Our target is ApaG, a Co2+/Mg2+ efflux protein from Gammaproteobacteria, or possibly one domain of it: MNIEAYVDISVKVEYLGVEERGRLFQHAFAYKIRITNFSTHNIQLLDRHWWIFDSDGKLTEVSGEGVVGQTPTFAPNQDFEYTSWALIDTHIGTMKGEFGFIDLETDTRFVVQIPEFTLAHPGVLQ

We start from this 86-residue minibinder: RRSPKELRERLGKIPGIKAAPAPEDEEGEAALDEAKQIVISGLLEEGDQSVGLLRKVLSMTFDQLFDLVESSKSAEEIREYLERLP

This is the structural model for those sequences.
Amino acid sequence: MNIEAYVDISVKVEYLGVEERGRLFQHAFAYKIRITNFSTHNIQLLDRHWWIFDSDGKLTEVSGEGVVGQTPTFAPNQDFEYTSWALIDTHIGTMKGEFGFIDLETDTRFVVQIPEFTLAHPGVLQ
Amino acid sequence: RRSPKELRERLGKIPGIKAAPAPEDEEGEAALDEAKQIVISGLLEEGDQSVGLLRKVLSMTFDQLFDLVESSKSAEEIREYLERLP
Repeated sequence: MNIEAYVDISVKVEYLGVEERGRLFQHAFAYKIRITNFSTHNIQLLDRHWWIFDSDGKLTEVSGEGVVGQTPTFAPNQDFEYTSWALIDTHIGTMKGEFGFIDLETDTRFVVQIPEFTLAHPGVLQ
Repeated sequence: RRSPKELRERLGKIPGIKAAPAPEDEEGEAALDEAKQIVISGLLEEGDQSVGLLRKVLSMTFDQLFDLVESSKSAEEIREYLERLP
């Protein structure tokens, strides 16, 4: 079974604002992730890896164990939601990423790609 | 005696904050960074946040974050503490 095809990821983004620090600006975005297991196996989220791009071409990588201090397990049709954040130097940027999982039925690891999404203030998206 | 394990344990007791026990090998700066992520995620789930509040948490030392968590009974008290900081 191609189990990664049965893990759904949805993302919602909210602009939190900007902070001026001298001549520099930092734009903050919250992102809400929903992960749903549509496979027939029990799976567990183990780690994450994010690639964050601002519009000036700056790449920031973030990786670590779990998400928001958790490594949730998912029975078939179970979901999990969490909110996290990103800071970028421009008012537009993008993120993409990967979640590492383990299939608890087969004891094998797999990766789910998180499709690229935009970090932007709603007024900028015309 | 302040340890990253104890900080994470206290975080897990705060209503509105989602925290599992620390991984067995989480130490030092990584443990502090993860604790900050947990606090900020909890604040974001409680309501609107400003970039200023996020920056206050991100700039904290281990001892400052521990003081904040130790003195707070809820995510709302954490927000109120941060709002009073200069």

The site is mostly strand surface, including target Leu16, Gly17, Thr83, Trp85 and Leu87. Around it lie the charged Glu19, Arg21 and Arg48, and a loop carrying Val68 and Gly69. The binder meets it mainly with helices 2 and 3. Every structure and binding outcome here is computed, and none is measured. Each trial changes the working design, the best binder so far.

## Trial 1

The binder with Lys36Asn and Val51Ile is predicted to badly underperform the working design. Lys36, in helix 2, has no steady contact, while Val51, in helix 3, rests against target residues 17–19 and Ala28. Isoleucine may crowd that spot, but the variant has no reliable pose to check.

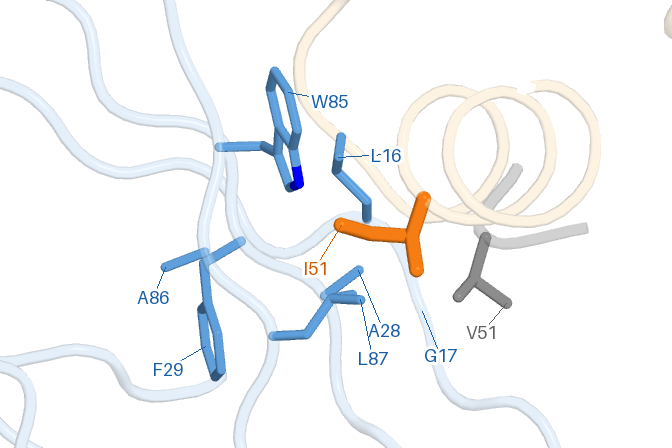
Val51Ile, overlaid on the earlier pose near target Gly17 and Ala28, with the old side chain gray, the new one orange and target residues blue. Here and below, any dashes link polar atoms that lie close in one sampled model; some don't hold up in repeat predictions, and the text doesn't count them.

## Trial 2

Ser41Tyr, Glu45Asn and Asp48Arg render the binder less sticky in the prediction. Ser41 and Glu45, in helix 2, both hydrogen-bond to the target's Thr83 backbone. Disturbing them may outweigh removing loop residue Asp48's charge near target Glu14, though the new pose is uncertain.

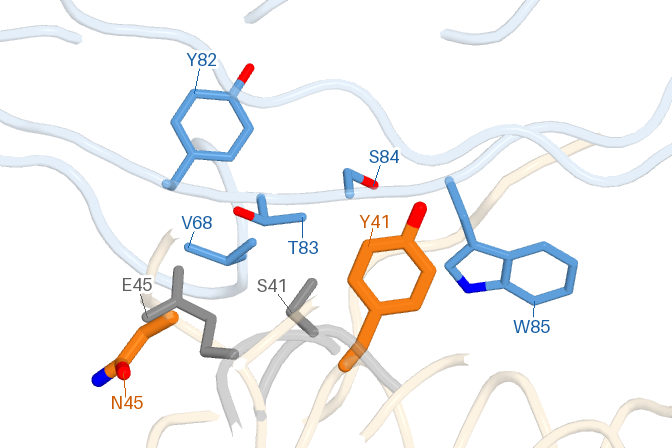
Ser41Tyr and Glu45Asn near target Val68 and Thr83.

## Trial 3

Honestly, the Gln37Glu mutant looks like a wash in the model. Gln37, in helix 2, hydrogen-bonds to target Arg48, so you might expect a salt bridge. Instead the pose shifts, and glutamate meets target Val68, Ser84 and Trp85, while binder Ser41 loses its backbone hydrogen bond. We keep the starting design.

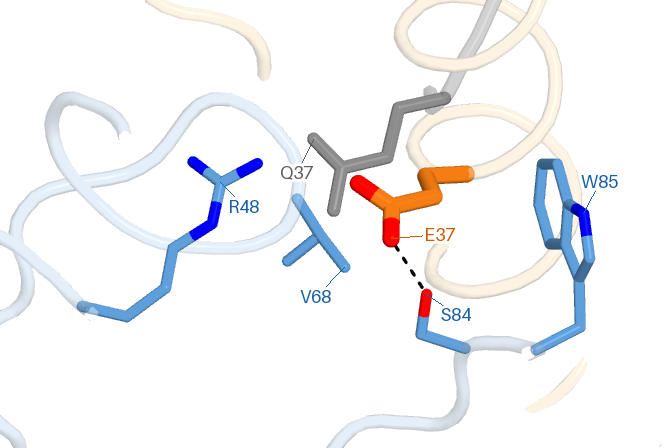
Gln37Glu with target Arg48, Ser84 and Trp85.

## Trial 4

For Gln37Glu, Asp48Asn and Val51Ala together, the predicted outcome is a gain. This time Glu37 forms a salt bridge with target Arg48, plus a hydrogen bond to Ser84. Neutral Asn48 removes the like-charge pairing with target Glu14. Ala51 touches only target Gly17, and binder Gly52 gains a backbone hydrogen bond to Glu19, perhaps because the helix can sit closer. We can't divide the credit, and all three go forward.

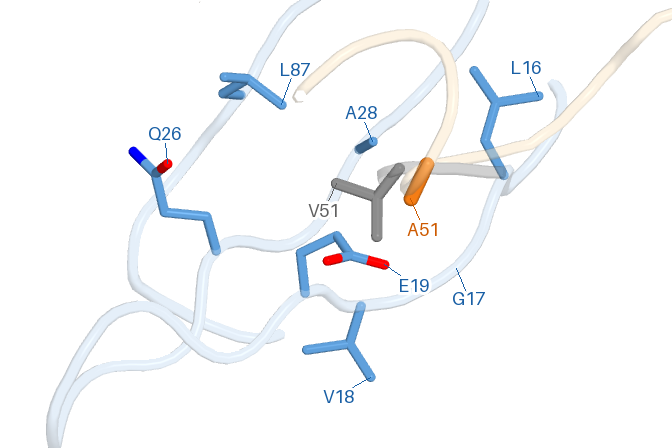
Val51Ala near target Gly17, Val18 and Glu19.

## Trial 5

The Ile38Ala variant shows reduced predicted binding. Ile38, in helix 2, lies against target Gly69, which alanine no longer reaches, and binder Glu34 loses its hydrogen bond there. Glycine leaves its backbone exposed, and isoleucine probably makes a good cover.

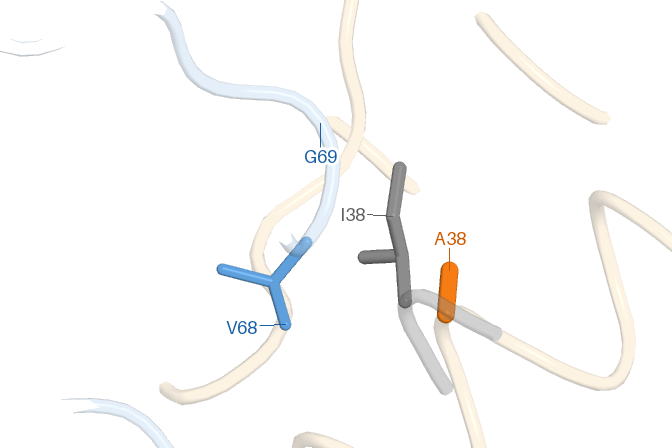
Ile38Ala beside target Val68 and Gly69.

## Trial 6

With Ala20Thr, Ile38Tyr and Glu45Asp, the binder is expected to fall far behind the working design. Loop residue 20 still hydrogen-bonds to target Gly69, and Tyr38 touches Val68 and Gly69. But the shorter Asp45 keeps only its side-chain bond to target Thr83, and binder Glu34 and Glu37 each lose a hydrogen bond. Lost reach and added bulk may both matter.

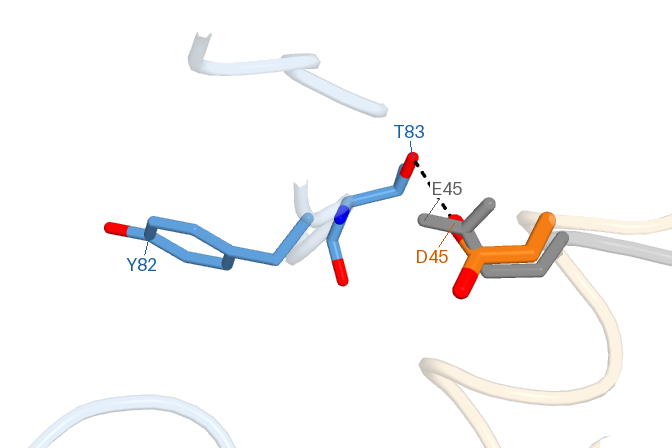
Glu45Asp beside target Tyr82 and Thr83.

## Trial 7

Arg8Leu, Leu54His and Arg55Gln make the modelled binder much less sticky, with no dependable pose. Arg8, in helix 1, only grazes target Gly69. In helix 3, Leu54 lies on target Trp85 and Arg55 hydrogen-bonds to Gln26. Polar histidine may suit the tryptophan poorly, but it isn't tested alone.

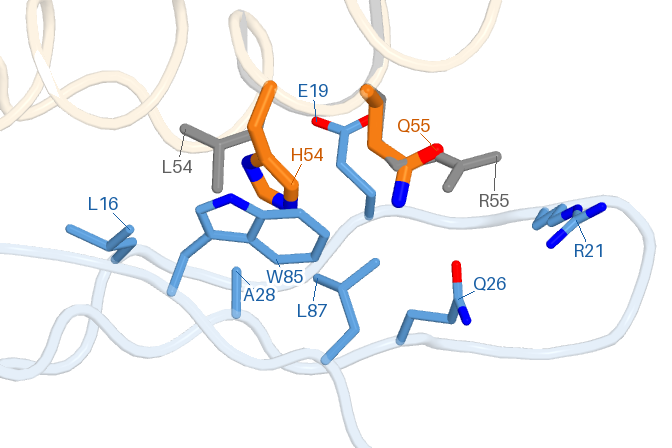
Arg55Gln and Leu54His, overlaid on the earlier pose near target Gln26 and Trp85.

## Trial 8

The Gln49Met mutant looks like a predicted improvement. In the loop before helix 3, glutamine rests on target Leu16, whereas methionine only brushes it. Binder Ala51 picks up target Val18, but the contacts don't really explain the gain. Met49 joins the working design.

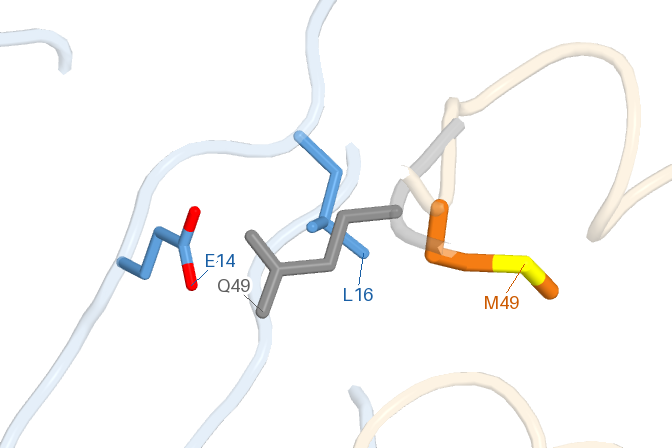
Gln49Met near target Glu14 and Leu16.

## Trial 9

For Ile17Met, Glu37Arg and Leu58Arg, the computed outcome is a loss. Loop position 17 has no steady contact either way, and Arg58, in helix 3, keeps target Trp85 and adds Leu87. Arg37 gives up the hydrogen bond to target Ser84 and puts positive charge beside Arg48, a plausible source of repulsion.

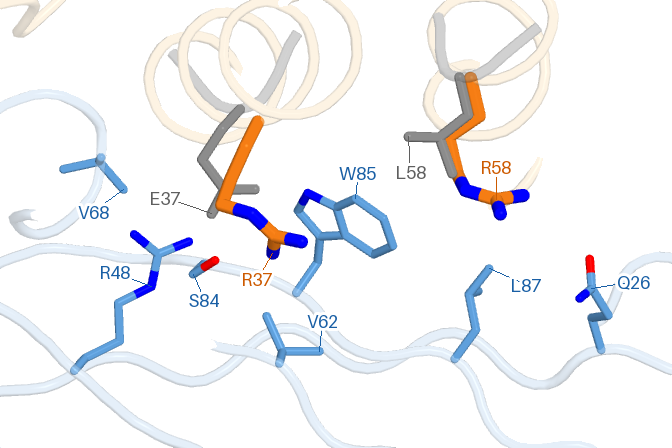
Glu37Arg and Leu58Arg with target Arg48, Trp85 and Leu87.

## Trial 10

The variant with Ile38Leu, Ala51Thr and Leu58Met shows sharply reduced predicted binding. Leu38 only skims target Gly69, Thr51 loses a backbone hydrogen bond to target Leu16, and Met58 leaves target Trp85 for Leu87. These are modest swaps, so exact shape seems to matter.

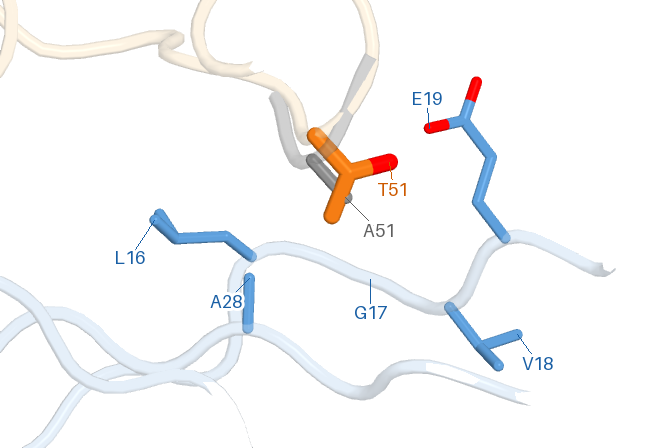
Ala51Thr against target Leu16, Gly17 and Val18.

## Trial 11

The binder with Pro23Gly and Arg55Ile is predicted to outbind the working design. Loop position 23 makes no steady contact before or after. Arg55 hydrogen-bonds to target Gln26 but sits near the like-charged Arg21. Isoleucine sheds both interactions and nestles against target Glu19, Gln26 and Leu87. That could explain the gain, though glycine may contribute indirectly. We keep both.

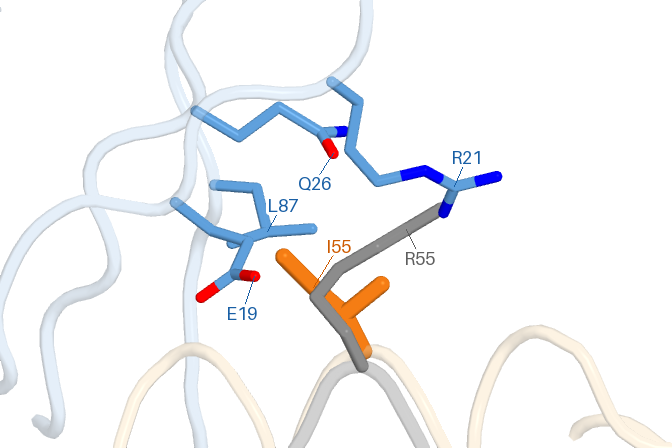
Arg55Ile among target Glu19, Arg21, Gln26 and Leu87.

## Trial 12

Ile40Leu and Leu58Tyr leave the binder far less sticky in the model. Ile40 and Leu58 meet target Trp85 from helices 2 and 3. Different branching or a bulky ring may spoil that fit, but no trustworthy pose emerges.

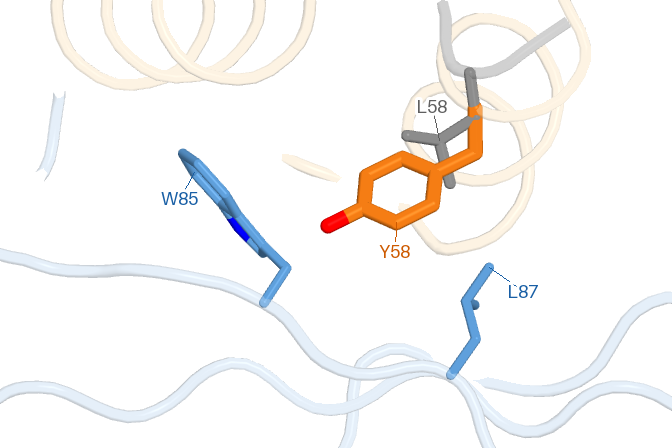
Leu58Tyr near target Trp85 and Leu87.

## Trial 13

Frankly, the Ile40Arg and Leu54Met mutant looks like a big predicted step backward. Both original residues touch target Trp85, and Leu54 also reaches Leu87. Long, flexible replacements, one charged, may fit this nonpolar patch poorly, though the pose is unresolved.

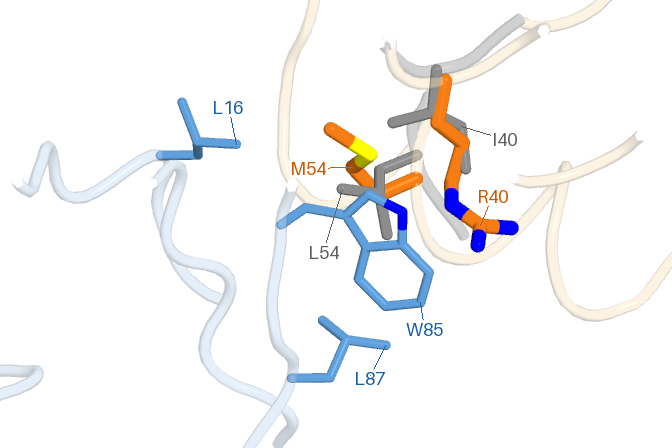
Leu54Met and Ile40Arg around target Trp85.

## Trial 14

For Glu37Gly, Ala51Pro and Phe66Lys, the expected outcome is a heavy loss. Gly37 forfeits the salt bridge to target Arg48. Pro51 touches more of the target, adding Leu16 and Ala28, while position 66, in helix 4, stays out of contact. Glycine and proline can also unsettle helices, so the cost may be partly internal.

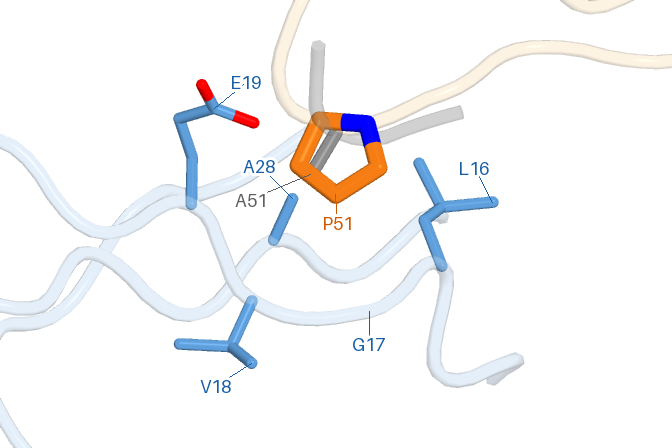
Ala51Pro near target Leu16, Gly17, Val18 and Ala28.

## Trial 15

The variant with Glu37Asp, Ile38Pro and Leu44Glu shows much weaker predicted binding and no credible pose. Leu44 sits among target Leu16, Ala30, Thr83 and Ser84, where a charge would probably be costly to bury. Aspartate also shortens the reach toward target Arg48, and proline may kink helix 2.

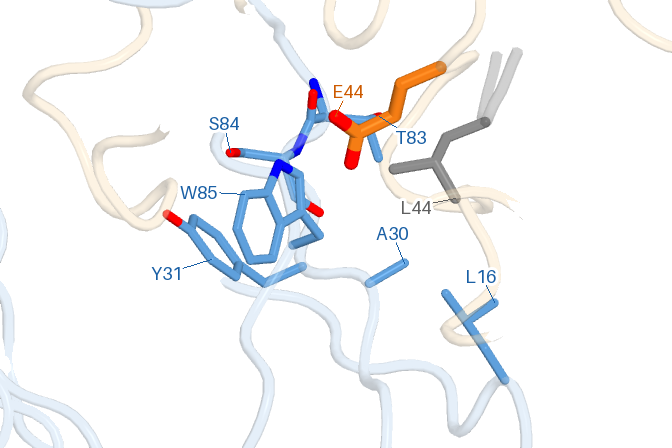
Leu44Glu, overlaid on the earlier pose near target Leu16, Ala30 and Thr83.

## Trial 16

With Ser41Leu, Met49Phe and Leu54Phe, the binder is predicted to trail the working design by a wide margin. All three add bulk, near target Val68, Leu16 and Trp85 respectively, and leucine lacks serine's hydroxyl for bonding to the Thr83 backbone. Without a reliable pose, crowding remains a guess.

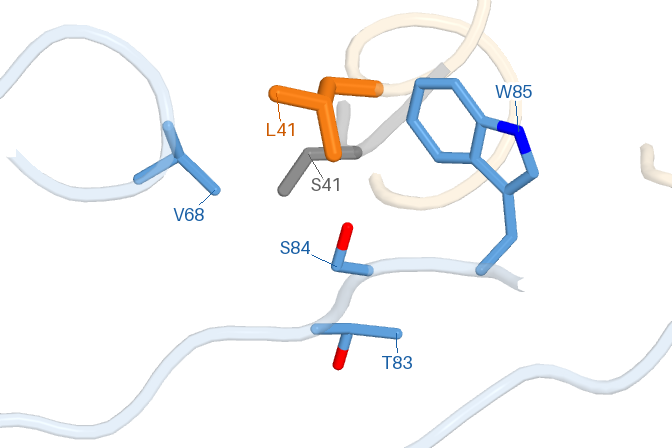
Ser41Leu near target Val68 and Thr83.

## Trial 17

Ile38Trp and Leu44Asn render the binder far less sticky in the prediction, and its placement is uncertain. Tryptophan may be too large against target Gly69, and asparagine brings a polar group to leucine's seat by target Leu16 and Ala30.

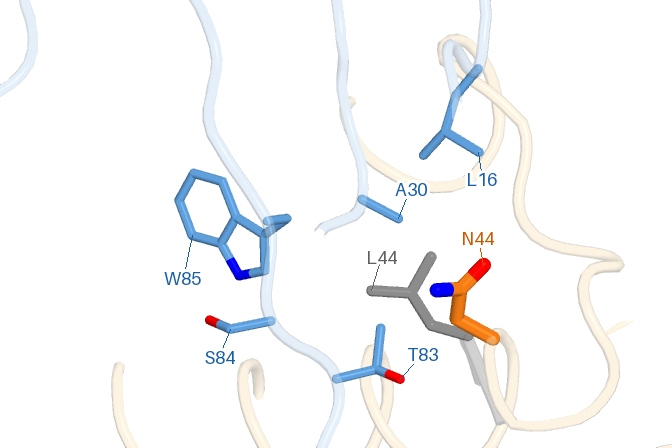
Leu44Asn among target Leu16, Ala30 and Thr83.

## Trial 18

The Ile38Phe and Leu54Ala mutant looks like a large step backward in the model. Phenylalanine may crowd the target's Gly69 loop, while alanine is probably too short to replace leucine on Trp85 and Leu87. No convincing pose settles which matters more.

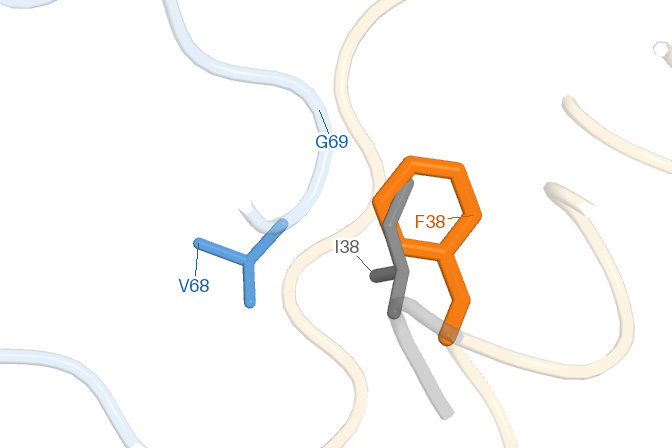
Ile38Phe beside target Val68 and Gly69.

## What the target wants

The best design comes from trial 11 and carries Pro23Gly, Gln37Glu, Asp48Asn, Gln49Met, Val51Ala and Arg55Ile. Its modelled interface is confident, and it is predicted to bind far better than the start: RRSPKELRERLGKIPGIKAAPAGEDEEGEAALDEAKEIVISGLLEEGNMSAGLLIKVLSMTFDQLFDLVESSKSAEEIREYLERLP

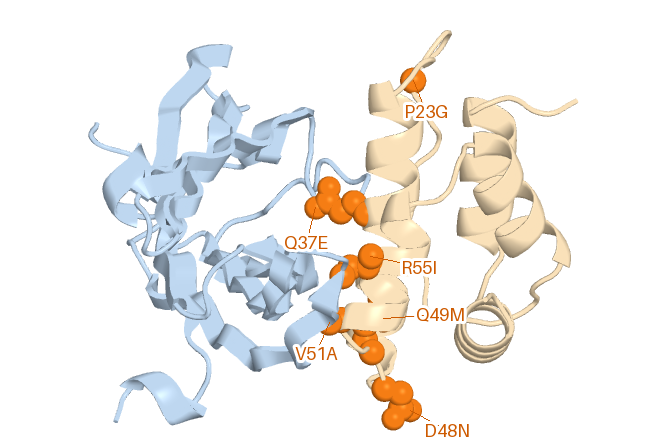
The final complex, with the target pale blue, the binder pale orange and side chains that differ from the start as orange spheres.

Most changes came in groups, so these preferences are largely inferred. The predictions favor an aliphatic core: binder Ile40, Leu54 and Leu58 around target Trp85, Leu44 by target Leu16 and Ala30, and Ile38 against target Gly69. They favor a small Ser41 and a long Glu45 hydrogen-bonding to target Thr83, and a small Ala51 over target Gly17.

At the edges, they favor Glu37 opposite target Arg48, although it gains nothing alone, along with a neutral residue at binder position 48, methionine at 49 and isoleucine at 55. They disfavor like charges facing each other, polar groups or aromatic rings in the core, extra bulk at 41 or 51, and trimming Ile38 to alanine.